# Side-chain changes in a minibinder against a pyridoxamine 5'-phosphate oxidase domain protein

Our target is a pyridoxamine 5'-phosphate oxidase N-terminal domain-containing protein.

Here is its sequence: MPKADTLSPGAVKLLQEPQLAHFTTLMTDSAPQTTPVWVDVEPDGSHVLINTADARLKMQNIERDPRVSVSVVDRGNDWRYALVRGTVVERRHDGADDHIDKMAQKYLGQERYPYHQPTERRVILRIKPDHVLERGV

And here is our starting minibinder: MTREERRRIAAILYETLRELDRILRRLEKAGGGNPVAINNVESAIMYVFEALFILEREAREDDAAARSS

The predicted pose of the binder on its target:
């Protein structure tokens, strides 16, 4: 997987589309744990963004070991994809409720995320790439 | 698939999401239930969202085809 610290404009476009992503974190024994997620990206390709919640297992994994991977494949074209290996460099709560609402608009066509909980604190994970493989973008 | 059948399936999927979310919250409250079980319920929620996305996209495509004919 080639070294890169940004995604190309074509990969940015792919991640801005409502594609399903798979996010991998490392368990205590370094075993990979993979979960489907909604994905976003900063427009300059500098960081991949994932919205989750404080109490989730992926947050515990990242706190121990911030190394992660993200896989995004076009729903209609298996040869159009971006594979990202990187590090979670920030866990941002500020703006995270607005950001999951943005994801609900992107993926569900709904103004607000339907499953906000008063006791759940949303968080944006900012992932800095260090290796990126792109095809068909 | 008919528009009416698609709506019925979507309604069932939304009810399924409500139940899966309830299960996830109960597992988290139990003081860190089995992490594999929590991960699998999270994944199920996301794949139900995916099914809803596909059904909504098909509805938009059917509507567009009807307008162009």
């Amino acid at each position: 997987m080639p070294k890169a610290d940004t995604l190309s404009p074509g990969a940015v476009k792919l991640l801005q589309e409502p594609q399903l992503a798979h996010f991998t974190t490392l368990m205590t024994d370094s075993a990979p744990q993979t979960t489907p997620v909604w994905v976003d990206v900063e427009p300059d390709g500098s960081h991949v963004l994932i919205n989750t919640a404080d109490a989730r297992l992926k947050m515990q994994n990242i706190e121990r070991d911030p190394r992660v991977s993200v896989s995004v494949v076009d729903r209609g074209n298996d040869w159009r994809y971006a594979l990202v290996r990187g590090t979670v460099v920030e866990r941002r709560h500020d703006g995270a409720d607005d950001h999951i609402d943005k994801m609900a608009q992107k993926y569900l066509g709904q103004e607000r995320y339907p499953y906000h909980q008063p006791t759940e604190r949303r968080v944006i994970l900012r992932i800095k790439p260090d290796h990126v493989l792109e095809r068909g973008v | 698939m008919t528009r009416e059948e698609r709506r019925r399936i979507a309604a069932i999927l939304y009810e399924t999401l409500r139940e899966l979310d309830r299960i996830l919250r109960r597992l988290e409250k139990a003081g860190g239930g089995n992490p594999v079980a929590i991960n699998n319920v999270e994944s199920a929620i996301m794949y139900v969202f995916e099914a809803l996305f596909i059904l909504e996209r098909e509805a938009r495509e059917d509507d567009a085809a009807a307008r162009s004919s």

Every structure and every effect on binding we discuss is a computed prediction, not a measurement.

## L17→F + E28→V

We begin in the binder's first helix, where L17 rests against target Y115 and E28 forms a salt bridge with target R56. Binding-wise, the L17→F + E28→V variant is predicted to be impaired. It has no reliable placement on the target, so we cannot read its contacts or separate added bulk from lost charge. The starting design remains our baseline.

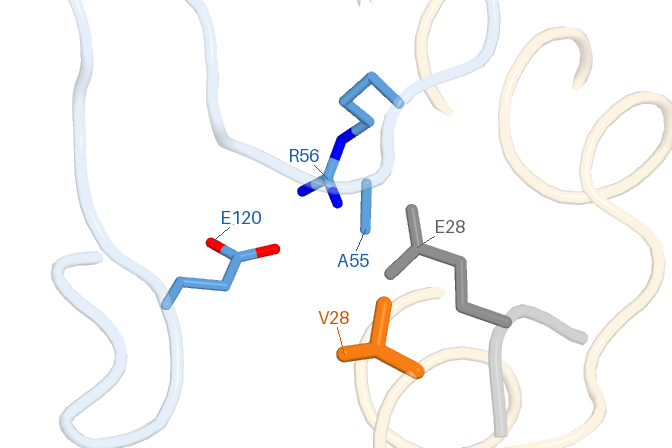
E28→V near target A55, R56 and E120, with the old side chain gray, the new one orange and target residues blue. Dashes in these pictures mark polar contacts in a single prediction; the description keeps to bonds found in a majority of the models.

## E28→S

Now we change E28 alone, trading the partner of target R56 for a small, neutral serine. Introducing E28→S into the binder keeps its predicted affinity about the same. S28 makes no lasting contact, so the salt bridge looks dispensable. That casts suspicion on F17 in the previous design, although valine at 28 may behave differently from serine. The baseline stays.

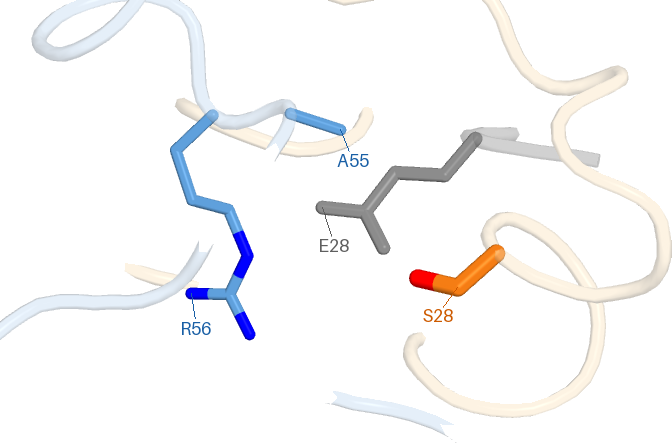
E28→S beside target A55 and R56.

## Y47→V

Over in the binder's second helix, Y47 lies against target L20 and P36 and hydrogen-bonds to target H22. With Y47→V, the prediction is that the binder may well bind less avidly. No dependable arrangement emerges, but valine has neither tyrosine's reach nor its hydroxyl, and plausibly leaves this patch uncovered. We keep the tyrosine.

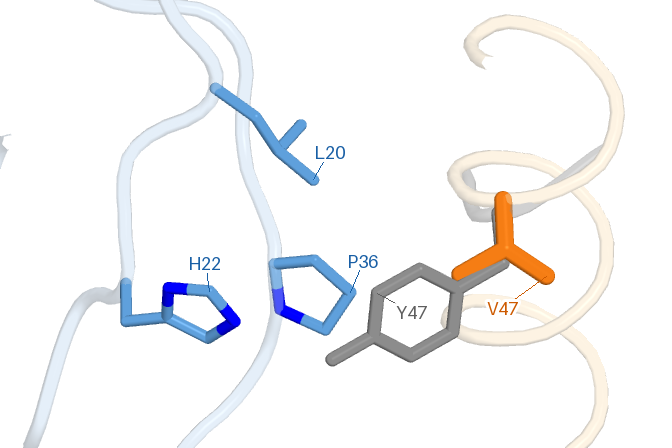
Y47→V with target L20, H22 and P36.

## L17→A

Back to binder L17, the leucine touching target Y115, which this time shrinks to alanine. Binding-wise, the L17→A variant is predicted to be improved, and it becomes our baseline.

A17 still touches Y115, and binder R18 now joins it, while binder Y47 loses its contacts with target L20 and H22. A small side chain may let the first helix settle more comfortably against the target tyrosine, which would also fit the poorer result for the design containing F17.

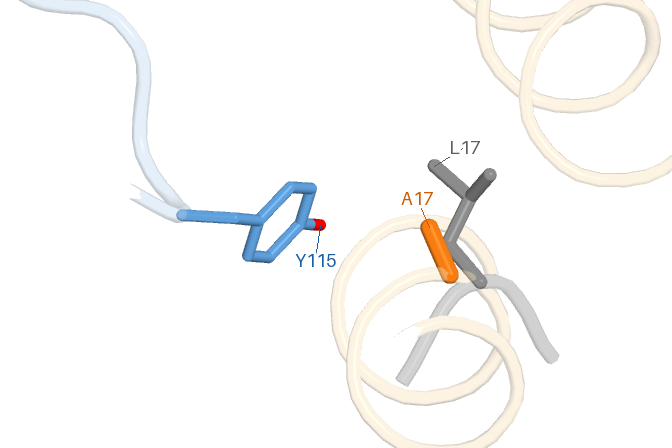
L17→A next to target Y115.

## E50→Y

Binder E50, in the second helix, forms a salt bridge with target R75. Suppose it becomes a tyrosine. Introducing E50→Y into the binder sharply lowers its predicted affinity, and the complex can no longer be modelled with confidence. The likely trouble is that a bulky, neutral ring cannot complement arginine's positive charge as a carboxylate does, and it may crowd the site too. E50 stays.

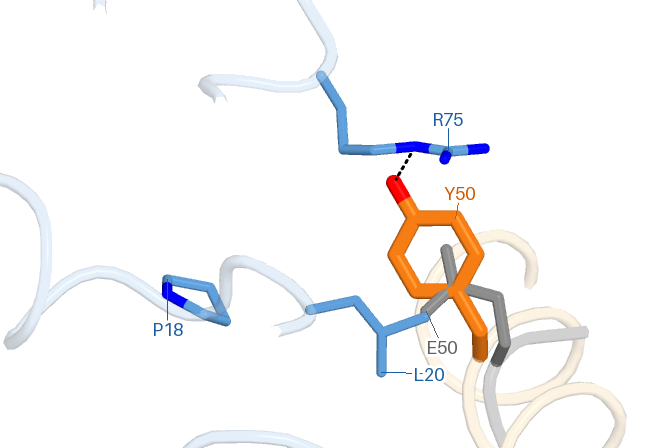
E50→Y among target P18, L20 and R75.

## S43→Q

On the same helix, binder S43 sits against target P36, and here it lengthens to glutamine. With S43→Q, the binder is expected to bind less avidly. Q43 keeps the P36 contact and also reaches target T35, so notice that touching more of the target need not help. Perhaps the space is tight, or the amide is partly buried without a hydrogen-bond partner. We retain serine.

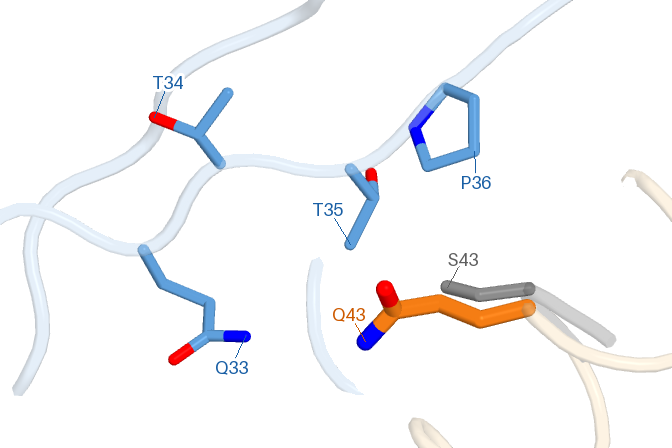
S43→Q along target Q33, T34, T35 and P36.

## F53→V

Farther along, binder F53 leans on target P18 and R75. We replace its ring with a compact, branched side chain. Binding-wise, the F53→V variant is computed to be improved, and we carry it forward.

V53 contacts target Y107 instead. Elsewhere, binder Y47 recovers its contacts with target L20 and H22, and binder R18 gains a backbone hydrogen bond with target Y115. The smaller hydrophobic group may allow both helices to seat better.

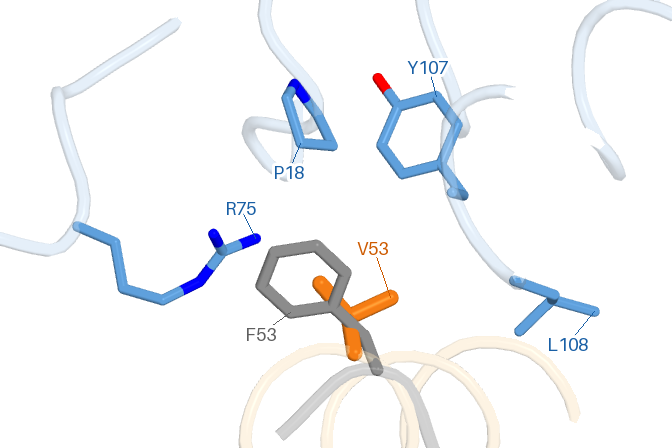
F53→V with target P18, R75, Y107 and L108.

## Y14→R + E56→R

This design puts an arginine in each helix. Binder Y14 hydrogen-bonds to target Q110 and has a backbone hydrogen bond with target Y115, while binder E56 has no consistent partner. Introducing Y14→R + E56→R into the binder raises its predicted affinity, so both changes enter the baseline.

R14 only grazes Q110 and Y115. The binder's new R56, however, hydrogen-bonds to the backbone of target K106 and lies along target L108 and G109. Binder R25 also gains a hydrogen bond to the Y115 backbone, while binder F49 loses target Y113. Arginine's long stem and hydrogen-donating tip seem well suited to position 56, but neither change is tested alone, so the credit belongs to the pair.

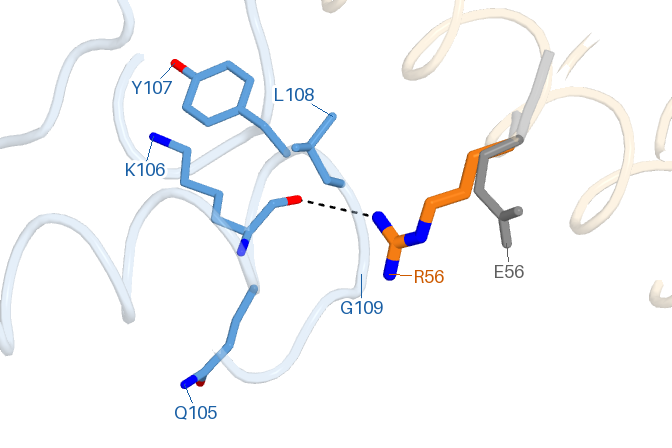
E56→R beside the target stretch from Q105 to G109.

## F49→L

Binder F49, in the second helix, nestles among target W38, L108 and Y115. What happens with leucine? With F49→L, the binder may well bind much as before, according to the prediction. L49 reaches the same residues, though binder R18 loses its backbone hydrogen bond with Y115. Hydrophobic reach apparently matters more here than aromaticity. The baseline keeps F49.

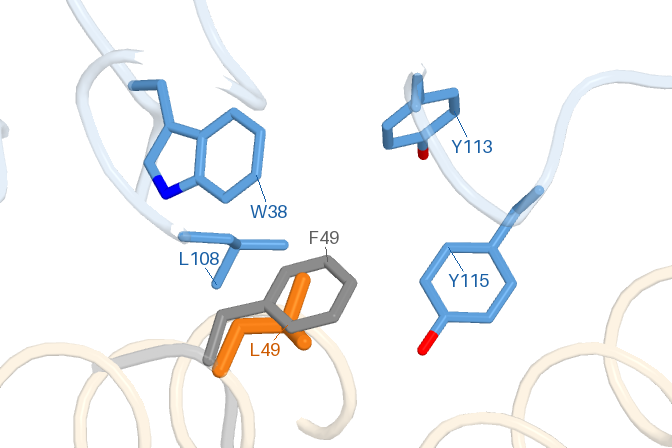
F49→L among target W38, L108, Y113 and Y115.

## R25→D + I38→M

In the first helix, binder R25 touches target Q117, hydrogen-bonds to the backbone of target Y115 and forms a salt bridge with target E120. It also sits near the like-charged target R56, which binder I38 brushes from the second helix. Binding-wise, the R25→D + I38→M variant is predicted to be essentially unchanged.

D25 keeps only the Q117 contact, and M38 skims target A55. Binder D21 gains a hydrogen bond to Q117 but approaches the negative E120, while binder E28 loses both its salt bridge to target R56 and its unfavorable proximity to E120. Gains and losses may simply cancel. We keep the baseline.

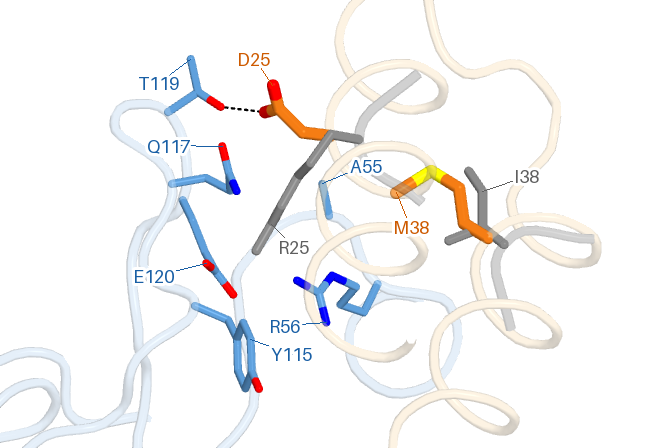
R25→D + I38→M with target A55, R56, Y115, Q117 and E120.

## E42→L + F49→L + V53→A

These changes all fall on the second helix. Binder E42 forms salt bridges with target R56 and K58, F49 meets target W38, L108 and Y115, and V53 touches target Y107. With E42→L + F49→L + V53→A, the binder is expected to bind far less avidly, and we set it aside.

L42 still touches target R56 but cannot form salt bridges, L49 misses Y115, and A53 hardly reaches target R75 and Y107. Since F49→L alone is tolerated, suspicion falls on the lost charge at 42, the lost packing at 53, or the combination of changes.

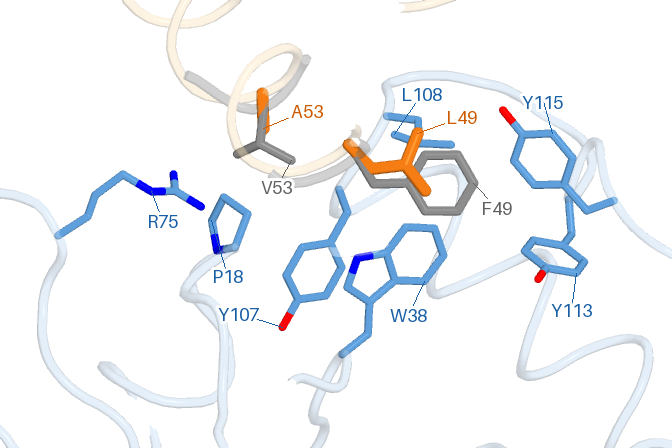
F49→L + V53→A with target W38, R75, Y107, L108 and Y115.

## F49→V

We return to binder F49 and its target neighbors W38, L108 and Y115, now with valine. Binding-wise, the F49→V variant is predicted to be severely impaired.

V49 keeps W38 and L108 but loses Y115, and binder R18 and R25 lose their hydrogen bonds with that tyrosine too. New hydrogen bonds, from binder D21 to target Q117 and binder R56 to the L108 backbone, apparently cannot compensate. Compared with leucine, valine is probably too short to span this hydrophobic patch. F49 stays.

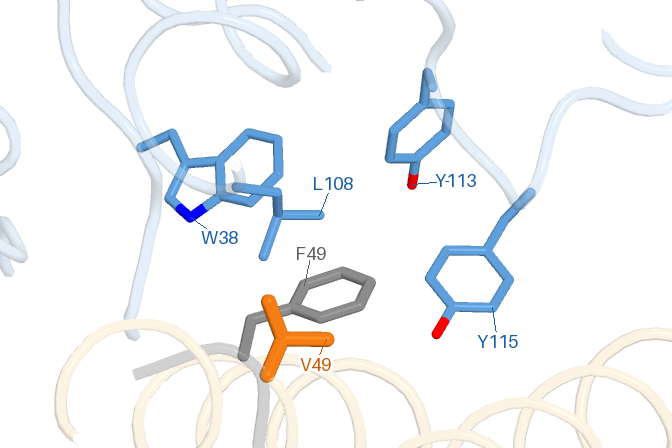
F49→V among target W38, L108, Y113 and Y115.

## M46→F + Y47→L + E50→V

Now consider the middle of the binder's second helix. M46 lies across target P36, V37 and W38; Y47 meets target L20, H22 and P36; and E50 touches target L20 while pairing with target R75. Introducing M46→F + Y47→L + E50→V into the binder greatly lowers its predicted affinity.

The modelled complex is too uncertain to give us contacts. Earlier substitutions at 47 and 50 each hurt alone, so both are plausible contributors, and we cannot judge F46 separately. The baseline holds.

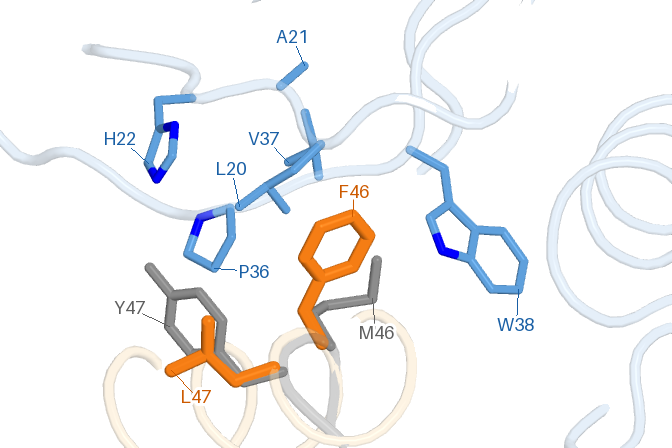
M46→F + Y47→L with target L20, H22, P36, V37 and W38.

## D21→N

Binder D21, in the first helix, rests on target Y115. Asparagine preserves its shape and removes its charge. With D21→N, the prediction suggests the binder may well bind just as before. N21 still touches Y115 and binder F49 regains target Y113, while binder R25 loses its bonds to target Y115 and E120 but escapes target R56. Removing the charge alone seems to offer little, and we leave the baseline as it is.

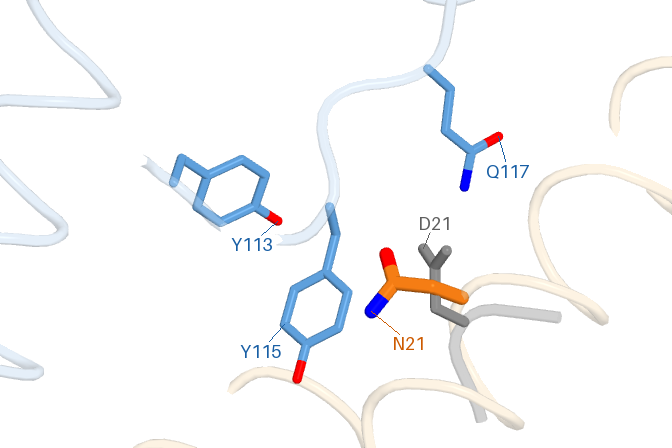
D21→N near target Y113, Y115 and Q117.

## D21→V

Take that same aspartate against target Y115 and make it valine. Binding-wise, the D21→V variant is predicted to be improved, giving us a new baseline.

V21 contacts target Y115 and Q117, and binder F49 reaches target Y113. The backbone hydrogen bond with Y115 passes from binder R18 to R14, and binder R25 loses its own. Because asparagine makes little difference, the benefit probably comes from placing a nonpolar surface against the target's ring.

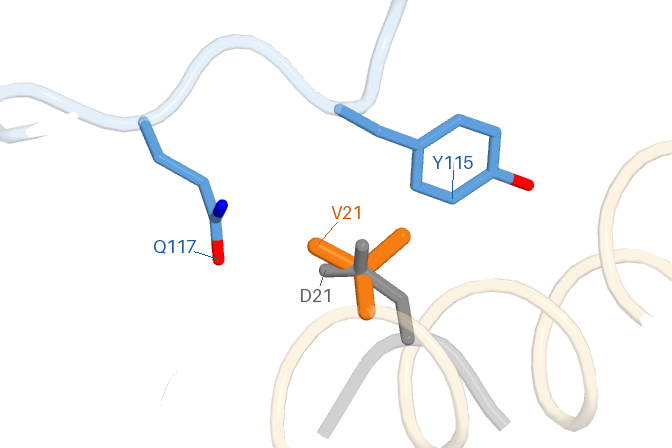
D21→V beside target Y115 and Q117.

## R22→E + I38→M + N39→S

Binder R22, in the first helix, has no regular target contact. In the second, I38 brushes target R56 and N39 rests against target L57. Introducing R22→E + I38→M + N39→S into the binder raises its predicted affinity, and we keep all three.

E22 likewise finds no partner, M38 just reaches target A55, and S39 stays on L57, now joined by binder P35. The smaller serine might let this end of the helix approach more closely, but the contacts do not clearly explain the gain or single out a change.

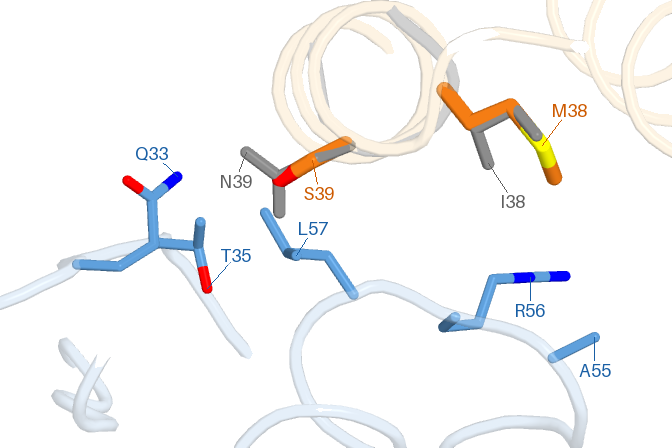
I38→M + N39→S with target Q33, T35, A55, R56 and L57.

## What this target wants from a binder

That design is our best overall, with far better predicted binding than the start. It carries Y14→R + L17→A + D21→V + R22→E + I38→M + N39→S + F53→V + E56→R.

Here is its sequence: MTREERRRIAAILRETARELVEILRRLEKAGGGNPVAMSNVESAIMYVFEALVILRREAREDDAAARSS

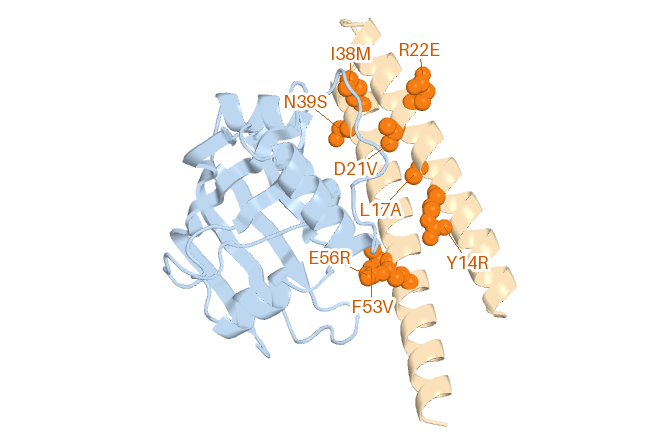
The whole final complex, with the target pale blue, the binder pale orange and side chains that differ from the start as orange spheres.

The predictions favor a second helix with a hydrophobic center: M46 across target P36 to W38, Y47 at target L20, H22 and P36, and phenylalanine or leucine at 49, long enough to reach target Y115. Glutamates flank that center, E42 facing target R56 and K58, and E50 facing target R75. Compact residues suit the neighboring positions, serine at 43 and valine at 53. Arginine at binder position 56 reaches the target backbone, though its support comes from a paired change.

On the first helix, the predictions favor small nonpolar residues against target Y115, alanine at 17 and valine at 21, while the charge at 28 appears optional. They argue against shortening 47 or 49 to valine, lengthening 43 to glutamine and replacing E50 with tyrosine. More tentatively, since the evidence comes from combined changes, they also disfavor a bulky ring at 17 and losing the charge at 42.